# Mutations in a minibinder against a bacterial UspA domain protein

Target sequence: MKILVGYERSKEGKHVMDIAIKHAKAWDGKIFLATSLFGGVEMEKDELEKAEKILKEAKETLDAEGIECETHVLVRGLEPGEDLVSFAKEKEVDEIIIGVKSKSKVGKLLFGSNAQFVILNAPCPVMTVKKQ

Starting binder sequence (65 residues): MEEIELNKEEFPKLLPDKEVYFFLKNENGDQGVVFKDDGKYFLYASSAEFLKEALEKVKKRADKL

The site centers on the target strand from V126 to K130, which pairs with binder strand 2 through backbone hydrogen bonds. Flanking it on the target are a nonpolar patch (V106, L109, F111, I119) and a helix bearing H15, I19, K22, H23 and W27, with acidic E95 nearby.

All structures and binding outcomes here are computed predictions, not measurements. Each mutant is compared with the parent sequence, meaning the best design up to that point.

## D17P

Q: Binder D17, in a loop, hydrogen-bonds to target H15. What happens with proline in its place?

A: Predicted binding is greatly reduced, and the mutant has no reliable placement on the target. Proline cannot supply that hydrogen bond and also restricts the backbone; either effect could be responsible.

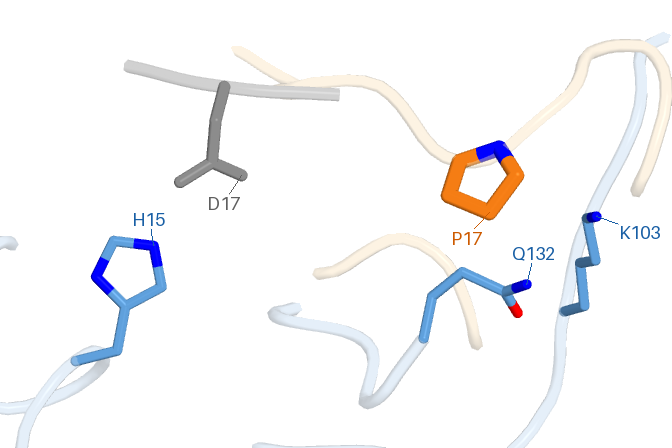
D17P near target H15, K103 and Q132, with the old side chain gray, the new one orange and target residues blue. These views use one predicted model apiece and draw its polar contacts as dashes; the discussion ignores those that don't recur across predictions.

## Q31F

Q: Binder Q31, on strand 3, only grazes target L120. How does phenylalanine fare there?

A: It comes out far behind in the prediction, with an uncertain binding position. The slight original contact does not explain this, though a large ring may fit poorly.

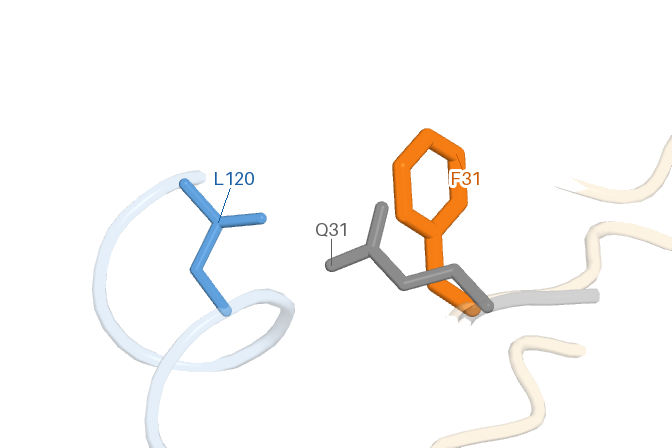
Q31F beside target L120.

## Y21I, Q31I and F35Y

Q: On binder strand 2, Y21 rests against target S104 and pairs its backbone with T128. On binder strand 3, Q31 grazes target L120 and F35 contacts target V106. What follows from two isoleucines and a tyrosine, respectively?

A: The prediction puts this mutant far behind, and no dependable complex emerges. Packing near the target loop may be disturbed, but no single mutation can be blamed.

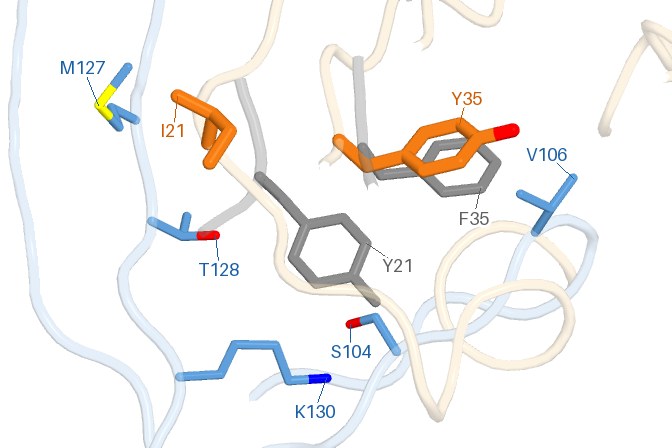
Y21I and F35Y with target S104, V106 and T128.

## L14M, Y44F and R61H

Q: Binder L14 (helix 1) contacts target M127, and binder Y44 (strand 4) contacts target V106. Binder R61 (helix 2) lies against target W27, hydrogen-bonds to the D94 backbone and forms a salt bridge with E95. How do methionine, phenylalanine and histidine compare?

A: Predicted binding is reduced, and the binder's placement is unclear. Histidine is shorter than arginine and mostly neutral, so it may miss target E95, although the other mutations could contribute.

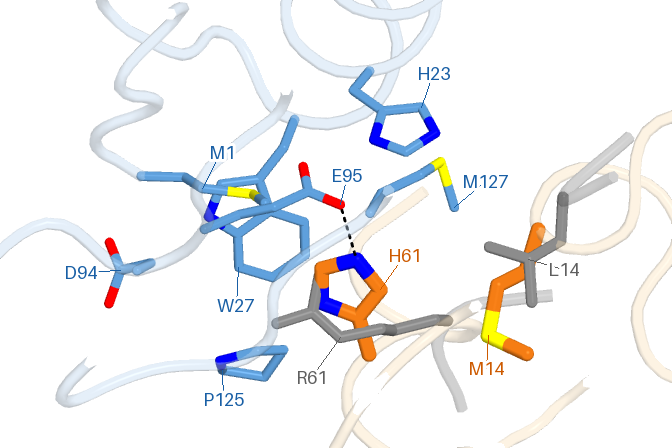
R61H and L14M with target W27, D94, E95 and M127.

## F23K

Q: Binder F23, on strand 2, nestles among target L109, F111, I119, V126 and T128, and shares a backbone hydrogen bond with V126. What does lysine do here?

A: This mutant falls far behind in the prediction and cannot be positioned with confidence. Burying a charge in a largely nonpolar pocket is probably costly, as is losing the ring.

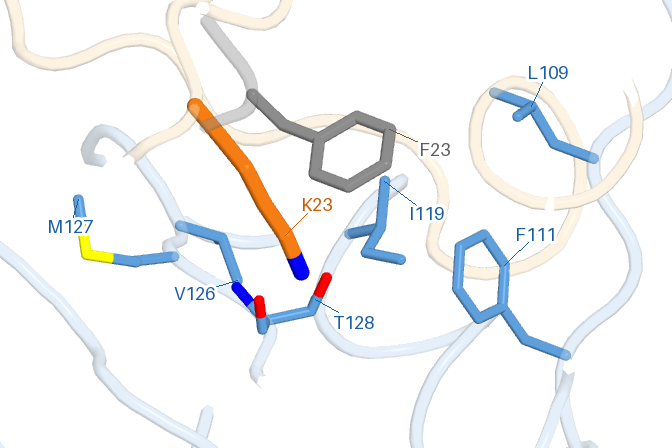
F23K among target L109, F111, I119 and V126.

## K25I

Q: Binder K25, further along strand 2, hydrogen-bonds to the backbone of target L120 and A122. What is the effect of isoleucine?

A: Predicted binding is sharply reduced, with no trustworthy arrangement of the chains. Lysine's amine can reach backbone carbonyls at the end of a helix, a role a branched hydrocarbon presumably leaves unfilled.

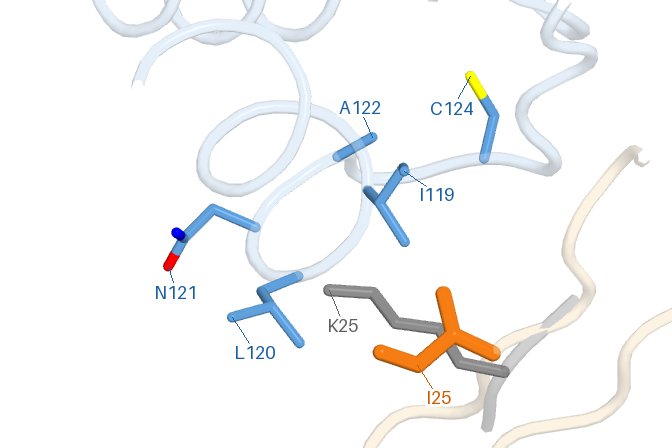
K25I near target L120, N121 and A122.

## Y44R

Q: Binder Y44 leans on target V106 from strand 4. How does exchanging its ring for arginine turn out?

A: Predicted binding is improved, and Y44R enters the parent sequence. R44 has no consistent target contact in this model, so its contacts do not explain the gain. A flexible, polar side chain may suit this edge of the interface.

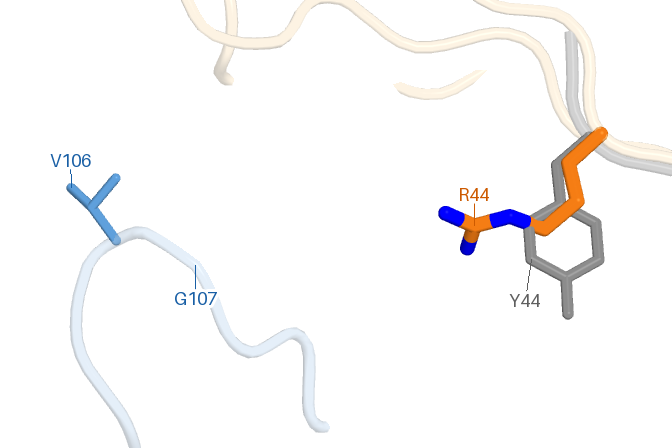
Y44R beside target V106 and G107.

## P16V, E19K and L24M

Q: In a binder loop, P16 touches target I19, while E19 contacts target K130 and pairs with its backbone. Binder L24, on strand 2, meets target P125. Where do valine, lysine and methionine leave the design?

A: It comes out behind in the prediction. Binder K19 keeps its hold on target K130 and adds Q132, and binder M24 still meets target P125. However, V16 has no stable contact, binder D17 loses target H15, and binder V20 loses target M127. The loop may have shifted, though the responsible mutation is not isolated.

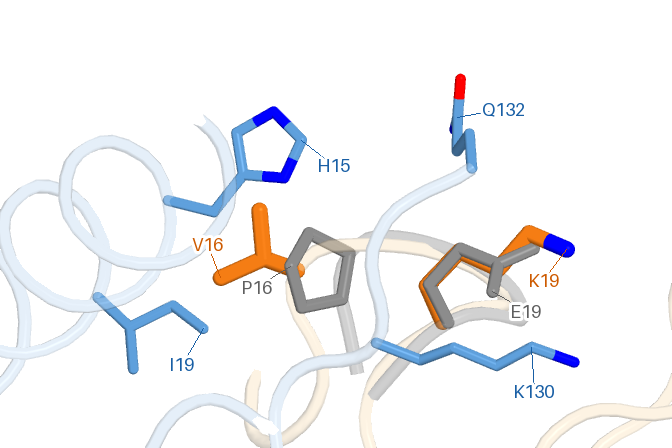
E19K and P16V with target H15, I19, K130 and Q132.

## K25Q, R61V and L65K

Q: Binder K25 bonds to the target A122 backbone, R61 engages target W27, P125, D94 and E95, and the binder's terminal L65 touches target H23. What if they become glutamine, valine and lysine?

A: Predicted binding is much reduced, and the modeled complex is unreliable. Valine cannot form a salt bridge and glutamine has less reach than lysine, so several attachments may weaken together.

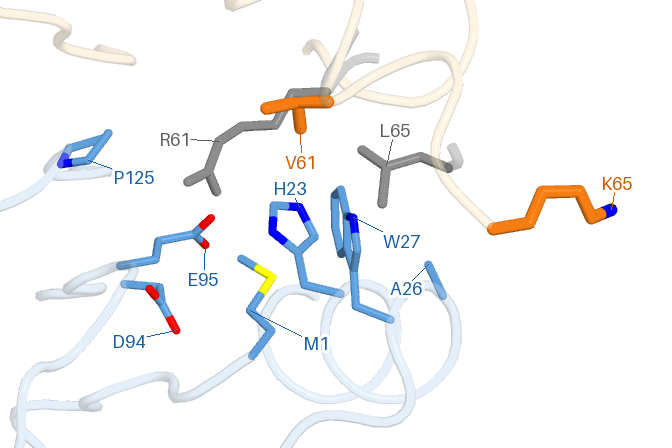
R61V and L65K with target H23, W27, D94 and E95.

## F23L

Q: Binder F23 occupies the pocket of target L109, F111, I119, V126 and T128. How does leucine, also nonpolar, compare?

A: Leucine lands far behind in the prediction, without a credible binding position. Taken with F23K, this suggests that the pocket needs the size or flat shape of the ring as well as its hydrophobicity.

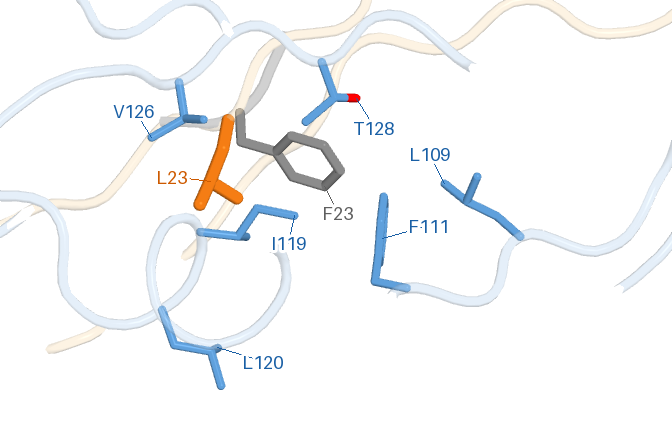
F23L among target L109, F111, I119 and V126.

## Y21E

Q: In the current parent sequence, binder Y21 contacts target L109 and pairs with the T128 backbone. What does glutamate change?

A: The mutant comes out ahead in the prediction, so Y21E is carried forward with Y44R. E21 keeps the backbone pairing, hydrogen-bonds to target S104 and forms a salt bridge with K130. These polar neighbors appear to suit a polar side chain better than an aromatic ring.

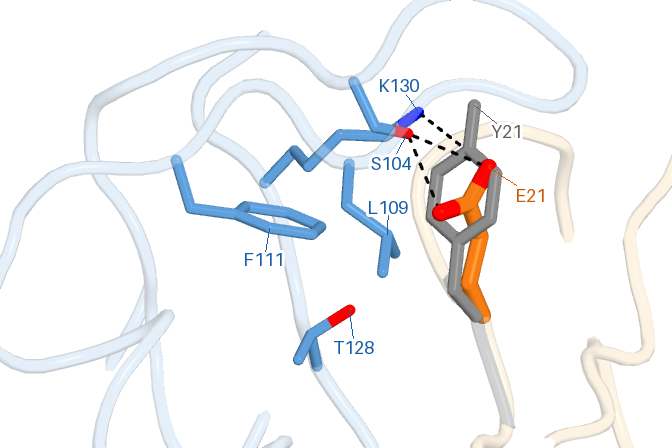
Y21E with target S104, L109, T128 and K130.

## R44W

Q: Binder R44 now lies against target G107. What is the result of putting tryptophan beside this loop?

A: Predicted binding is heavily reduced, and the binder's position becomes doubtful. The rigid double ring may crowd the loop, which would fit the preference for flexible arginine over tyrosine.

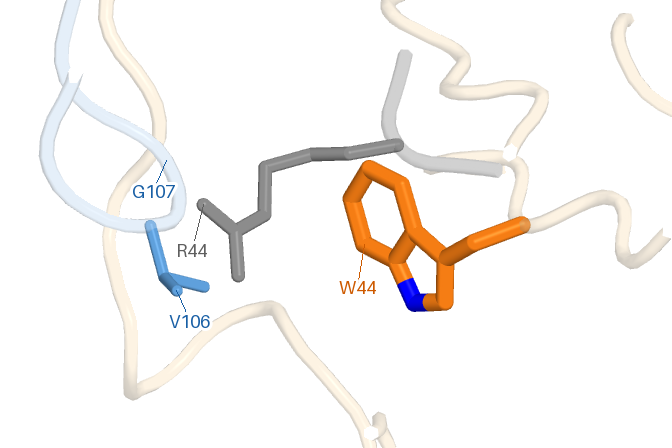
R44W beside target V106 and G107.

## R61N

Q: Binder R61 contacts target W27 and P125, bonds to the D94 backbone and pairs its charge with E95. How does asparagine perform?

A: The prediction places it behind the parent sequence. N61 retains only the contact with target W27. Because this mutation stands alone, it supports the inference that arginine's reach and charge matter here.

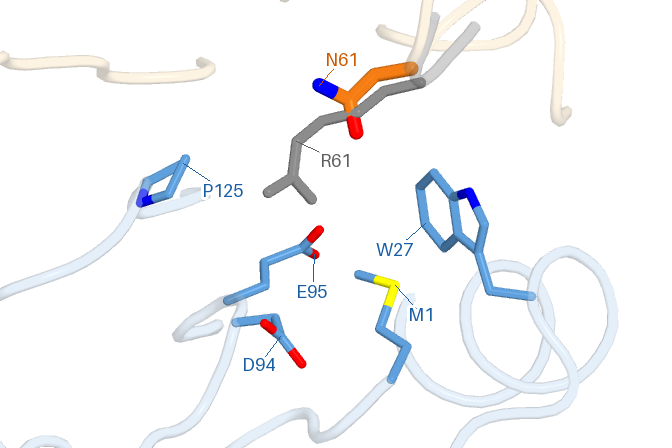
R61N with target W27, D94, E95 and P125.

## K25A

Q: Binder K25 runs along target L120 and N121 and bonds to the A122 backbone. What comes of alanine at this position?

A: Predicted binding is reduced. A25 merely brushes target I119. Binder E21 loses its salt bridge, and binder L24 and R44 lose target P125 and G107, respectively. New contacts appear, from binder E21 to target K103 and the S104 backbone and from binder Q31 to target L120, but apparently do not compensate. As with K25I, the missing amine is a likely cause.

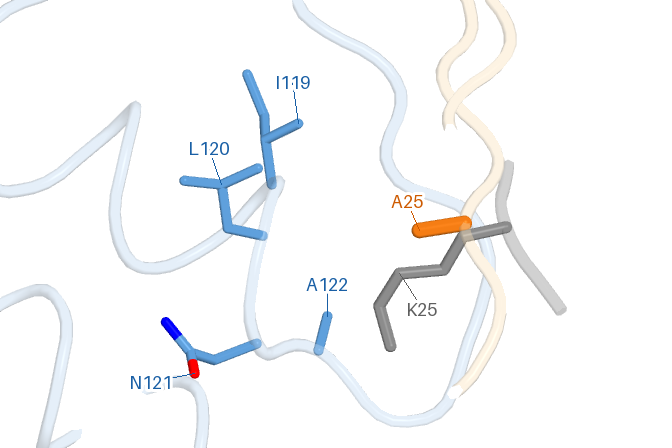
K25A near target I119, L120, N121 and A122.

## P16Y, D17K and R61V

Q: Binder P16 touches target I19, D17 bonds to target H15, and R61 engages target W27, P125, D94 and E95. What do tyrosine, lysine and valine do together?

A: They come out behind in the prediction. Neither new loop residue holds a target contact, and V61 only skims target H23 and W27. Binder K18 gains target H15 and binder K25 gains a bond to the target L120 backbone, but binder V20, L24 and K25 lose target I19, P125 and N121, respectively. Given R61N, removing the arginine probably accounts for some of the decline.

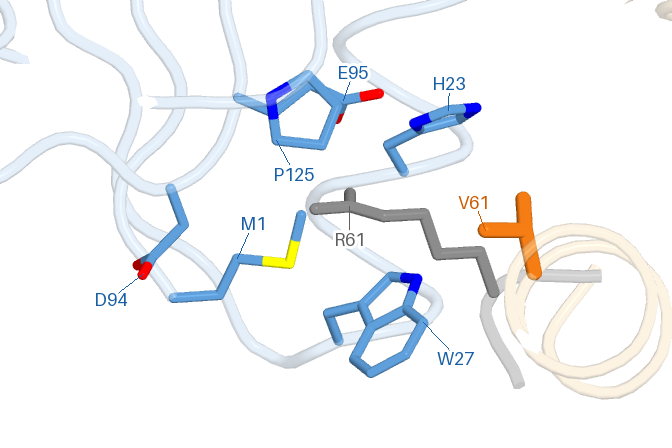
R61V with target H23, W27, D94 and E95.

## E21L

Q: Binder E21 bonds to target S104, pairs with the T128 backbone and forms a salt bridge with K130. How does leucine, of similar size, fare?

A: Predicted binding is greatly reduced, and no convincing complex is modeled. Leucine's side chain can make neither polar interaction, which again suggests that these surroundings favor a polar residue.

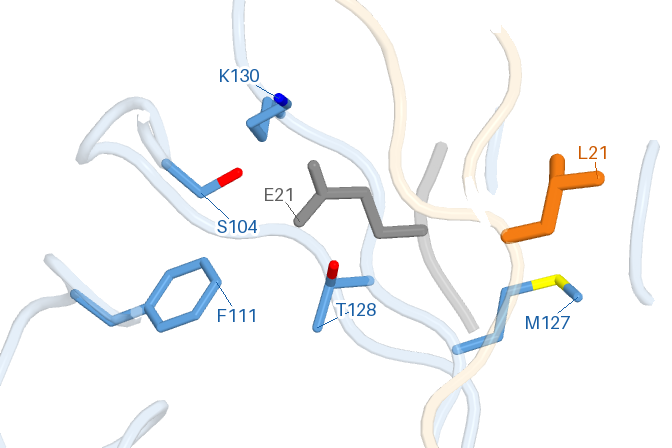
E21L with target S104, T128 and K130.

## P12E, E21Q and Q31N

Q: Binder P12, in helix 1, has no regular target contact. Binder E21 engages target S104, T128 and K130, and binder Q31 lightly touches target L109 and L120. What results from glutamate, glutamine and asparagine, respectively?

A: The mutant comes out far ahead in the prediction, and all three mutations are kept. Q21 retains only the backbone pairing with target T128, E12 and N31 make no persistent target contact, and binder L65 gains target K22. These contacts do not explain so large a gain. Replacing proline may steady helix 1, but no mutation can be credited individually.

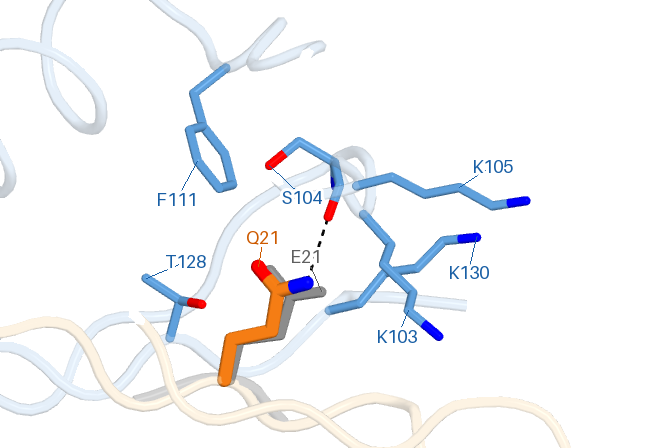
E21Q with target S104, T128 and K130.

## What this target wants from a binder

The best design overall carries P12E, Y21Q, Q31N and Y44R relative to the start. Its predicted binding is greatly improved, and its interface is modeled with confidence.

Final binder sequence: MEEIELNKEEFEKLLPDKEVQFFLKNENGDNGVVFKDDGKYFLRASSAEFLKEALEKVKKRADKL

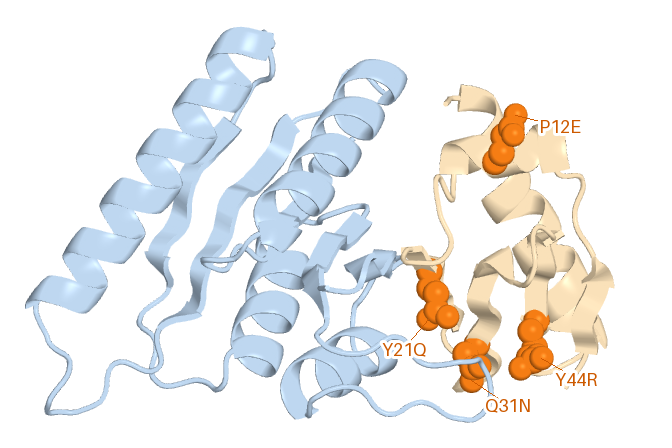
The whole final complex, with the target pale blue, the binder pale orange and side chains that differ from the start as orange spheres.

The predictions favor a binder that extends the target's sheet, with binder positions 19, 21 and 23 making backbone hydrogen bonds to target K130, T128 and V126. Phenylalanine is preferred at 23, in the pocket of target L109, F111 and I119. Nonpolar binder residues L14, V20, F22, L24 and F35 cover target M127, I19, P125 and V106, although none is mutated alone.

Around this core, the predictions favor specific polar side chains on the binder: aspartate at 17 for target H15, lysine at 25 for the target A122 backbone, and arginine at 61 for target W27, D94 and E95. Binder position 21 does well with glutamate, or with glutamine when accompanied by E12 and N31. At 44, arginine is preferred, and in the final model it touches target V106 and hydrogen-bonds to its backbone.

The predictions disfavor proline at binder position 17, leucine at 21, leucine or lysine at 23, isoleucine or alanine at 25, bulky rings at 31 and 44, and a shorter, neutral side chain at 61.